# Editing a nanobody against a Tsi6 domain-containing protein

The target, a Tsi6 domain-containing protein from Gammaproteobacteria: MNKQSYTAMDYIENALGVIQERKSIHPSFSLYNMAGKQVAYVRDILTGKNKDKSKLHTLNLGAMAAKEFETTDEELARHLSNVNYIASQMAQGLKVILPHEQDNEYLKRQKRYRN

The starting nanobody, numbered sequentially rather than by an antibody scheme: EVQLVESGGGLVQPGGSLRLSCAASGFALSGYPWIGWVRRAPGKGEELVARIFTKGGTTSYADSVKGRFTISADISKNTAYLQMNSLRVEDTAVYYCAKLTPGGDDDDFDVDYWGQGTLVTVSS

Computed backbone of the complex, before any changes:
């Protein structure tokens, strides 16, 4: 099995990069700003810059991926789904398992979020 | 480890051109990075003059350089470039290649990693 050396931060930074590109093309579309704020919050929790984990339970990244972007921007939906997978484990106090670290388990979870 | 190595700086007369290079290692430009050029002039603060989303090719420029500078990337060489044309004395600065991270809110970008800088002097 060919394992990537991606970290949680890599998934988060990749999502922020895509979001910022979409914002630069469509600056008035508020969902990009909302997604950016939520992913940046997850980053700040992960790095310890923000200690207030209470908002992890209020994120709607998974809903944005499935309801807003799945059919209109599949690439962005995939990135948001990956961050949501990480953030939901953080919210539950779990040891985070990264999307690429669970062969079949990751693929099963990715399908549920995307479909 | 992430490294950014700049080259191509030097002395040039007003109206001249220079091309700066930034060789990246420790990450791939084929991923989703934003790469930028930040300059520091003597006695002045930092200015992000150009940035590129290397995956999609989307670029942005500071008003002070728009129309004169062009940022680009060569994925196969893992290298970014800044073509500087119609140079002016006020473009004199140390130019840093930077791996950027979006702020997520109203902030556009923070610098994640800095290069060591290359000096550009525009003087007659």
């Amino acid at each position: 099995m060919n394992k990537q050396s991606y970290t949680a931060m890599d998934y988060i930074e990749n999502a922020l990069g895509v979001i910022q590109e979409r914002k630069s093309i469509h600056p008035s579309f508020s969902l990009y700003n909302m997604a950016g704020k939520q992913v940046a919050y997850v980053r700040d929790i992960l790095t310890g810059k923000n200690k207030d984990k209470s908002k992890l339970h209020t994120l709607n990244l998974g809903a944005m991926a499935a309801k807003e972007f799945e059919t209109t921007d599949e690439e962005l939906a995939r990135h948001l789904s990956n961050v949501n997978y990480i953030a939901s484990q953080m919210a539950q106090g779990l040891k985070v398992i990264l999307p690429h670290e669970q062969d079949n388990e990751y693929l099963k979870r990715q399908k549920r979020y995307r479909n | 480890e992430v490294q950014l190595v700049e080259s191509g700086g030097g002395l040039v007369q007003p109206g001249g051109s220079l091309r700066l290079s930034c060789a990246a290692s420790g990450f791939a430009l084929s991923g989703y990075p934003w790469i930028g050029w930040v300059r520091r002039a003597p006695g002045k603060g930092e200015e992000l003059v150009a940035r590129i989303f290397t995956k999609g090719g989307t670029t942005s420029y500071a008003d002070s350089v728009k129309g004169r500078f062009t940022i680009s990337a060569d994925i196969s060489k893992n290298t970014a470039y800044l073509q500087m044309n119609s140079l002016r004395v006020e473009d004199t600065a140390v130019y840093y290649c930077a791996k950027l991270t979006p702020g997520g809110d109203d902030d556009d970008f923070d610098v994640d990693y800095w290069g060591q800088g290359t000096l550009v002097t525009v003087s007659s």

All structures and binding outcomes here are computed predictions, not measurements.

## Trial 1: T101S

T101S removes a methyl group from Thr101, in the binder's CDR3 loop. The starting design has no reliable placement on the target, so its contacts are unknown. Does the edit strengthen or weaken the complex?

It is predicted to do neither. The variant also lacks a reliable placement, leaving no contacts to interpret, and the starting sequence remains the working design.

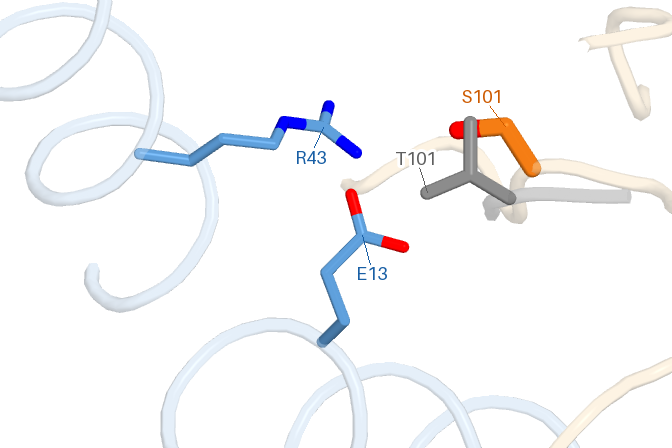
T101S with target Glu13 and Arg43, showing the old side chain in gray, the new one in orange and target residues in blue. Dashes in these pictures mark polar contacts in a single prediction; the discussion ignores those that don't recur across predictions.

## Trial 2: G56S

G56S adds a small polar side chain at the binder's Gly56, in CDR2, whose contacts are likewise unknown. What is the verdict on this edit?

Very favourable: predicted binding rises sharply, and the variant becomes the working design. The nanobody now has a defined position, with Ser56 hydrogen-bonded to target Glu21. A hydroxyl suits that carboxylate, and replacing glycine may also steady the loop.

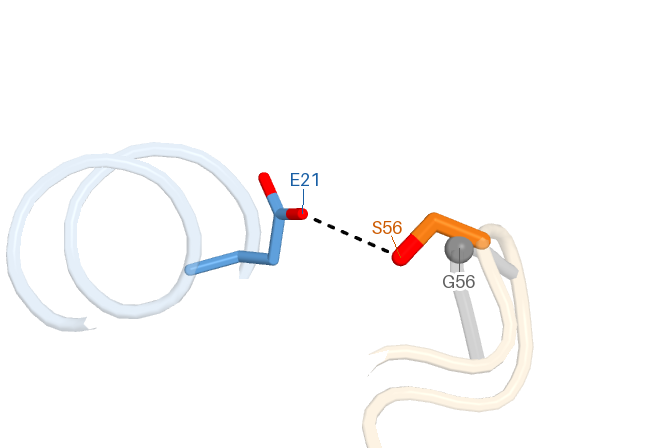
G56S with target Glu21.

## Trial 3: D110T

D110T removes a negative charge at the binder's Asp110, a CDR3 residue with no lasting target contact. Is the variant a stronger or weaker binder than the working design?

Neither: its predicted binding is about equal, and the edit is not kept. Binder Tyr32 gains a contact with target Glu75, but Thr110 finds no steady partner, which probably explains the lack of effect.

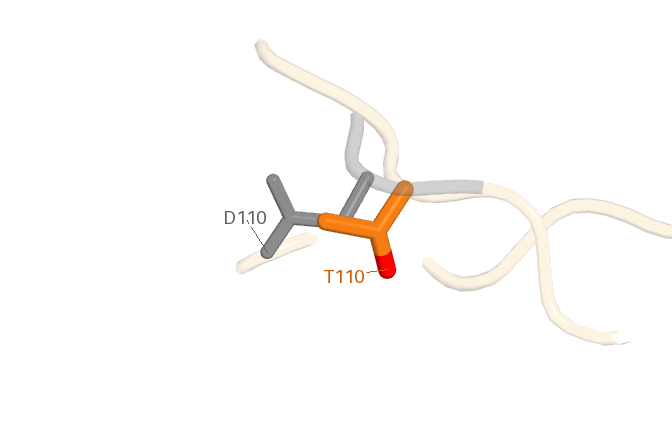
D110T, with no target residue near enough to draw.

## Trial 4: T101S

T101S is now made in the design carrying Ser56, where binder Thr101 hydrogen-bonds to target Arg43. What does it do to the strength of the complex?

It strengthens the modelled complex and is carried forward. Ser101 bonds to the same arginine, so the contacts do not explain the gain. The contrast with trial 1 suggests that a subtle edit may matter only once the binder has a settled position.

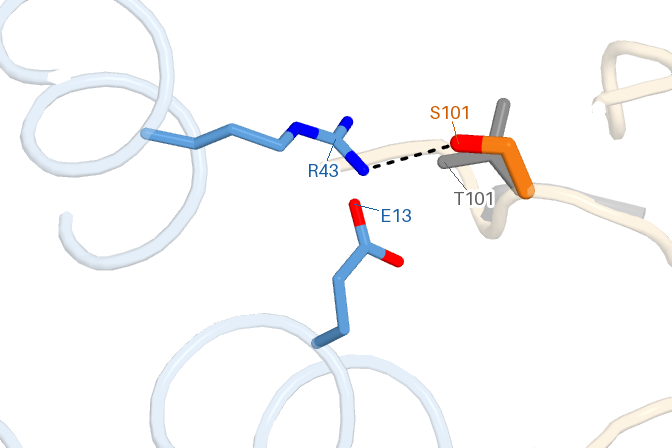
T101S with target Glu13 and Arg43.

## Trial 5: P33K/D105Y

P33K/D105Y changes the binder's Pro33, a CDR1 residue without a steady target contact, and its Asp105, which rests against target Lys37 from CDR3. Should we expect a boost in binding?

Yes, a boost is predicted, and both edits join the working design. Tyr105 lies against target Lys37, Ala40 and Asp44, and hydrogen-bonds to Asp44 and the backbone of Ala40 and Tyr41. The backbone of binder Gly103 gains a bond to target Arg43, and binder Asp112 no longer sits near the like-charged target Glu13. Lys33 has no steady partner, so the tyrosine's broader reach is a plausible explanation, though neither edit is tested alone.

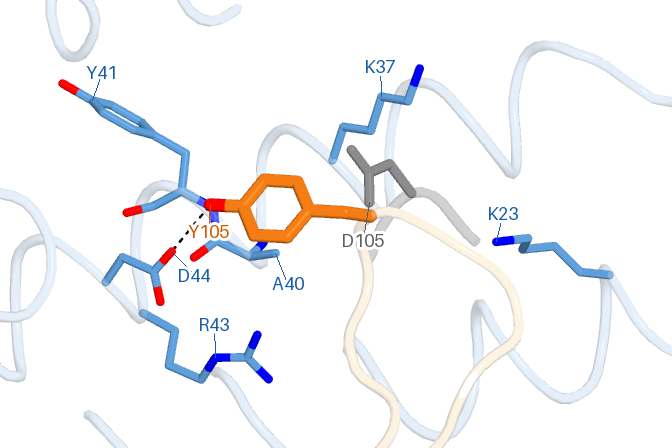
D105Y with target Lys37, Ala40, Tyr41, Arg43 and Asp44.

## Trial 6: Y32S

Y32S shrinks the binder's Tyr32, in CDR1, which lies against target Asn14, Val18, Glu75 and His79 and hydrogen-bonds to Glu75 and His79. How does the variant fare against the working design?

It fares far worse in the prediction and is dropped. Ser32 reaches only target Asn14, and a new salt bridge from binder Lys55 to target Glu75 does not compensate. Serine keeps a hydroxyl but apparently lacks the length and surface to span this patch.

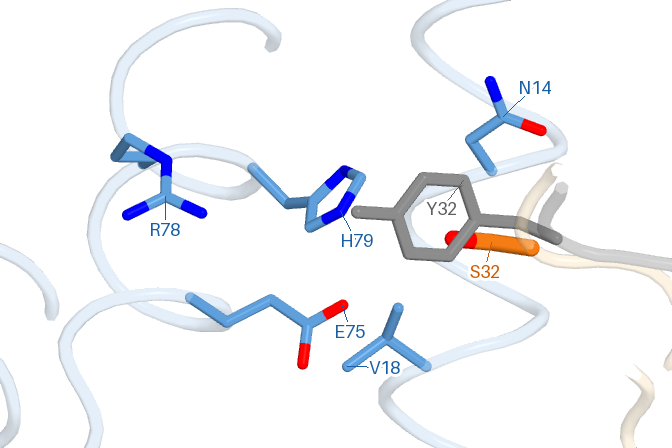
Y32S with target Asn14, Val18, Glu75, Arg78 and His79.

## Trial 7: W34F

W34F replaces the binder's Trp34, in CDR1, which covers target Gly17, Gln20 and Glu21 and hydrogen-bonds to the Gly17 backbone. Does this strengthen or weaken the complex?

It greatly weakens the predicted complex, so Trp34 stays. Phe34 still meets target Gly17 and Gln20 but loses Glu21 and the backbone bond, probably because it is smaller and has no ring NH. Other bonds present in the working design also go: binder Ser101 to target Glu13, and the binder's Asp106 backbone to target Lys23.

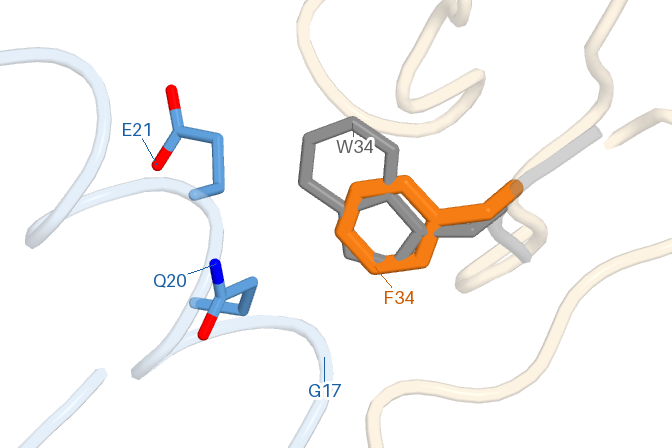
W34F with target Gly17, Gln20 and Glu21.

## Trial 8: Y32D/P102R

Y32D/P102R puts charges at two binder positions. Tyr32 spans target Asn14, Val18, Glu75 and His79, while Pro102, in CDR3, touches target Leu16 and Gln20 and bonds through its backbone to target Arg43. What verdict does the pair earn?

Very unfavourable: predicted binding falls steeply, and neither edit is kept. The nanobody can no longer be placed reliably. Losing the tyrosine ring may be enough, given trial 6, but the arginine's share cannot be separated.

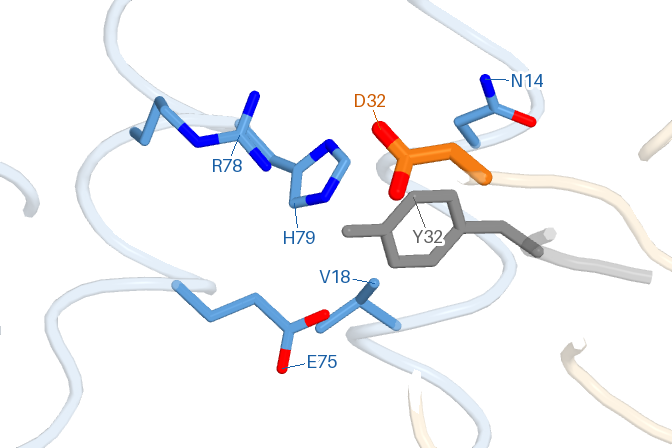
Y32D with target Asn14, Val18, Glu75, Arg78 and His79.

## Trial 9: G104D

G104D adds an acidic side chain at the binder's Gly104, in CDR3, which makes a backbone-to-backbone hydrogen bond with target Lys37. Is the result a stronger binder or a weaker one?

A much weaker one, as modelled, so Gly104 stays. Asp104 forms a salt bridge with target Arg43 but sits near the negative target Asp44, and the backbone bond is gone. Binder Trp34, Ser101 and Tyr105 lose interactions with target Gly17, Glu13 and Ala40, respectively. Repulsion and added bulk probably displace a closely fitted loop.

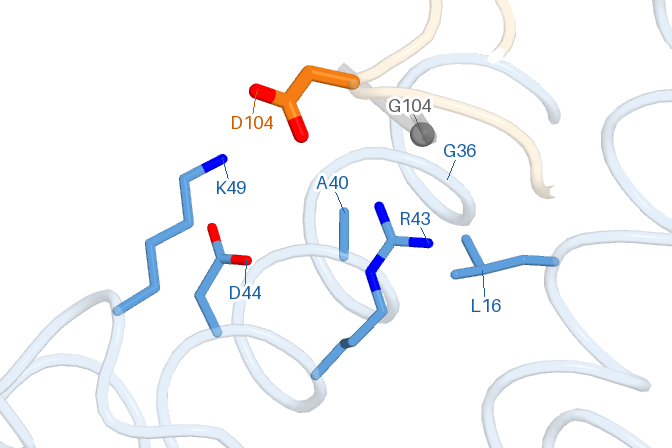
G104D with target Leu16, Gly36, Ala40, Arg43 and Asp44.

## Trial 10: S56R/Y105D

S56R/Y105D replaces binder Ser56, which bonds to target Glu21, and restores aspartate at binder Tyr105, which engages target Lys37, Ala40, Tyr41 and Asp44. What happens to the strength of the complex?

Its computed strength drops sharply, and both edits are discarded. Arg56 forms salt bridges with target Glu21 and Glu75 but approaches the positive target Arg22, while Asp105 only grazes target Lys23. Binder Gly103 and Asp107 lose their links to target Arg43 and Lys23, respectively. Both the missing tyrosine and repulsion between the arginines could contribute.

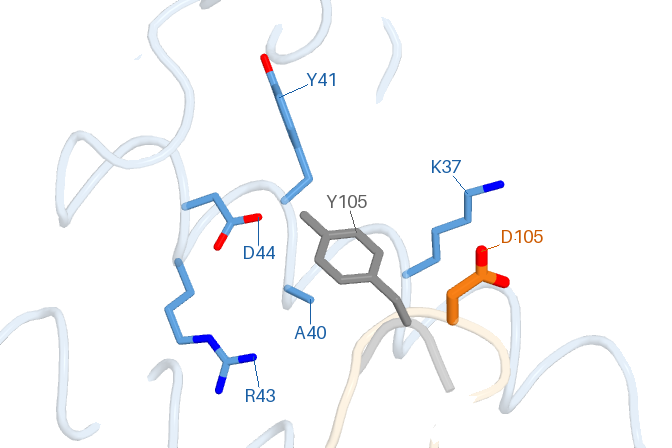
Y105D with target Lys37, Ala40, Tyr41, Arg43 and Asp44.

## Trial 11: Y32F/G104D

Y32F/G104D removes the hydroxyl of binder Tyr32, a hydrogen-bond partner of target Glu75 and His79, and replaces binder Gly104, which bonds to the target's Lys37 backbone. Is a boost in binding likely?

No, a large decline is predicted, and the working design stands. Phe32 still touches target Asn14, Val18 and His79 but makes no hydrogen bonds, and Asp104 merely brushes target Gln20. Binder Trp34, Ser101 and Tyr105 lose interactions, although the Tyr105 backbone gains a bond to target Lys23. Since G104D is very damaging alone, this trial cannot establish the hydroxyl's worth.

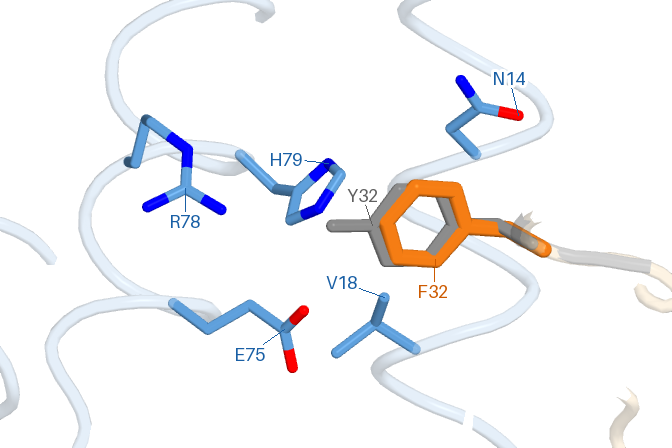
Y32F with target Asn14, Val18, Glu75, Arg78 and His79.

## Trial 12: F53H

F53H swaps the ring of the binder's Phe53, in CDR2, which sits against target Gly17, Val18 and Glu21. How does this variant compare with the working design?

It is predicted to fare far worse and is set aside. No dependable arrangement of the complex emerges. Histidine is smaller and more polar, so it probably makes a poor cover for the nonpolar surface at target Gly17 and Val18.

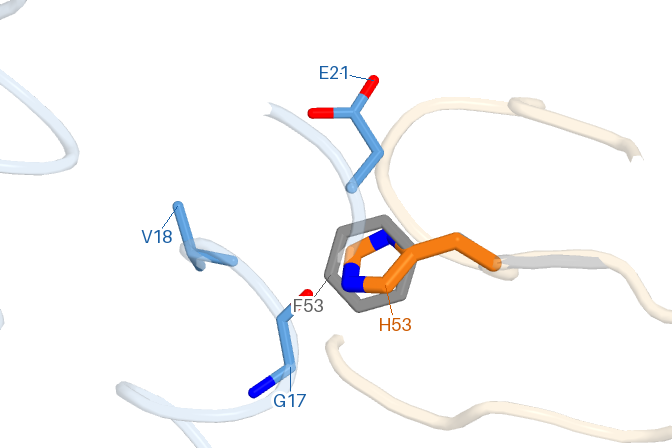
F53H laid onto the working design's pose, with target Gly17, Val18 and Glu21.

## Trial 13: S56D/D107N

S56D/D107N adds a charge at binder Ser56, bonded to target Glu21, and removes one at binder Asp107, a CDR3 residue salt-bridged to target Lys23. Does the pair strengthen or weaken the complex?

It severely weakens the modelled complex and is not carried forward. The nanobody's position becomes uncertain. Asp56 might repel the target glutamate, and Asn107 cannot form a salt bridge, but the two effects are not separated here.

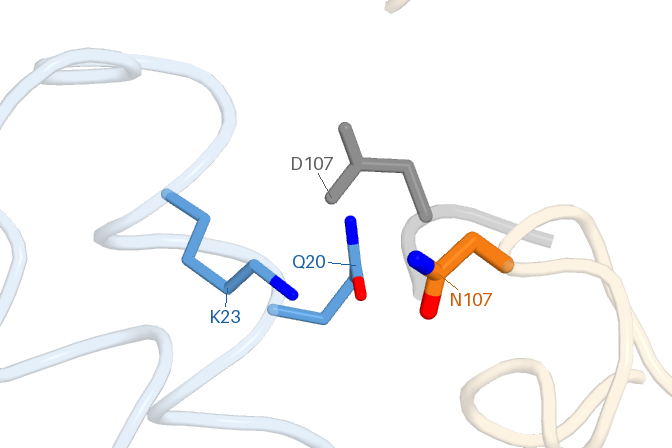
D107N laid onto the working design's pose, with target Gln20 and Lys23.

## Trial 14: D107R

D107R reverses the charge of binder Asp107, the salt-bridge partner of target Lys23. How should this edit be judged?

As very unfavourable: predicted binding goes far down, and Asp107 stays. Arg107 makes no lasting target contact, and the bonds from binder Ser101 and Asp106 to target Glu13 and Lys23, respectively, disappear. The target lysine probably favours an acidic partner that helps hold CDR3 in place.

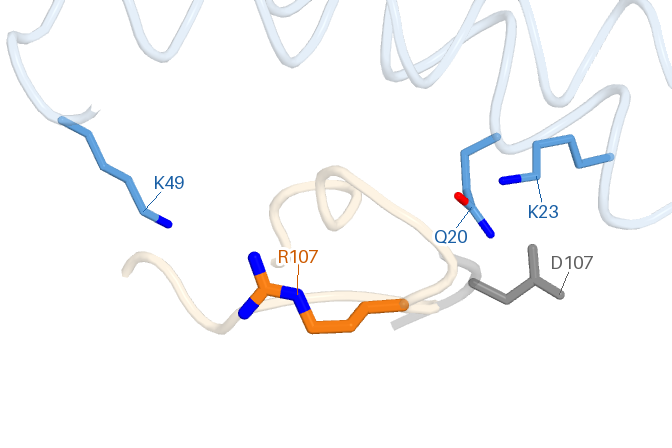
D107R with target Gln20, Lys23 and Lys49.

## Trial 15: P102Y

P102Y enlarges binder Pro102, which rests against target Leu16 and Gln20 and bonds through its backbone to target Arg43. Does this make a stronger binder or a weaker one?

A weaker one, by prediction, so Pro102 is retained. Tyr102 keeps those contacts, adds target Lys23, Gly36 and Ala40, and hydrogen-bonds to Lys23, against which binder Asp107 now also rests. However, binder Ser101, Gly103 and Gly104 lose their bonds to target Glu13, Arg43 and Lys37, respectively. Proline may maintain a loop shape worth more than the added contacts.

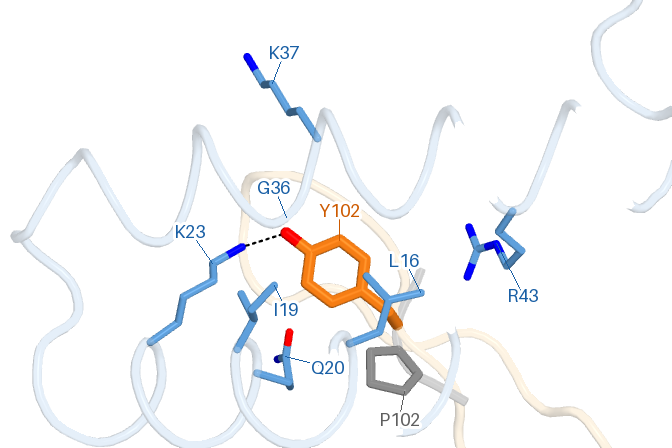
P102Y with target Leu16, Gln20, Lys23, Gly36, Lys37 and Arg43.

## Trial 16: T58P

T58P replaces the binder's Thr58, in CDR2, which both touches and hydrogen-bonds to target Glu21. What does it do to the complex?

It is predicted to weaken it greatly, and Thr58 stays. Pro58 keeps the contact but not the hydrogen bond, and binder Ser101 loses its bond to target Glu13. Proline has neither a hydroxyl nor a backbone NH to donate, and its ring may also distort CDR2.

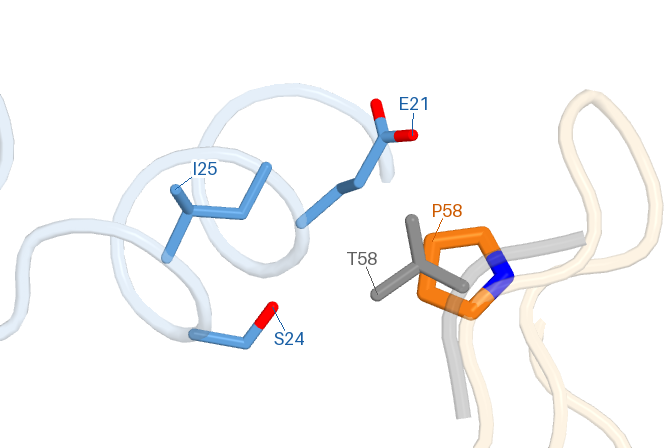
T58P with target Glu21, Ser24 and Ile25.

## What does this target want from a binder?

The best design carries P33K/G56S/T101S/D105Y and is predicted to bind far better than the start, with a confidently modelled interface.

Its sequence: EVQLVESGGGLVQPGGSLRLSCAASGFALSGYKWIGWVRRAPGKGEELVARIFTKSGTTSYADSVKGRFTISADISKNTAYLQMNSLRVEDTAVYYCAKLSPGGYDDDFDVDYWGQGTLVTVSS

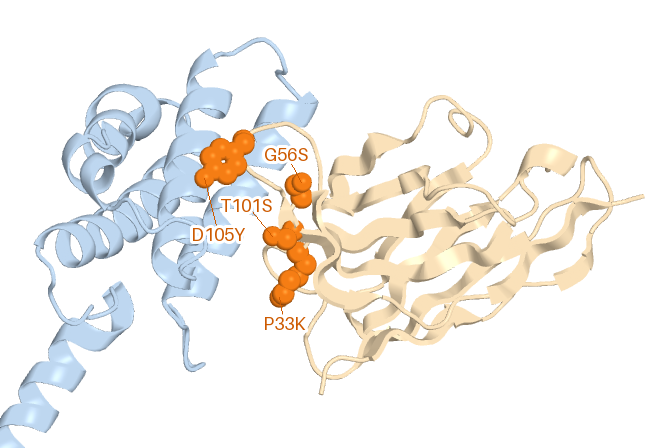
The whole final complex, with the target pale blue, the binder pale orange and side chains that differ from the start as orange spheres.

The predictions favour aromatic side chains against the target helix bearing Asn14, Gly17 and Val18. The binder supplies Trp34, Phe53 and Tyr32, the last also reaching target Glu75 and His79. Beside them, target Glu21 suits small hydrogen-bond donors, here binder Ser56 and Thr58.

In the binder's CDR3, they favour a compact Ser101, Pro102, Gly103 and Gly104 stretch, whose backbone meets target Lys37 and Arg43. They also favour an acid at binder position 107 for target Lys23. Binder Tyr105 fits well near target Ala40 and Asp44, though its support comes only from paired edits.

The changes to avoid, on these predictions, are shrinking the aromatic residues, placing proline at binder position 58, reversing the charge at 107, and adding bulk at 102 or an acid at 104. A new salt bridge or a wider contact can still accompany weaker predicted binding when the surrounding hydrogen bonds are lost.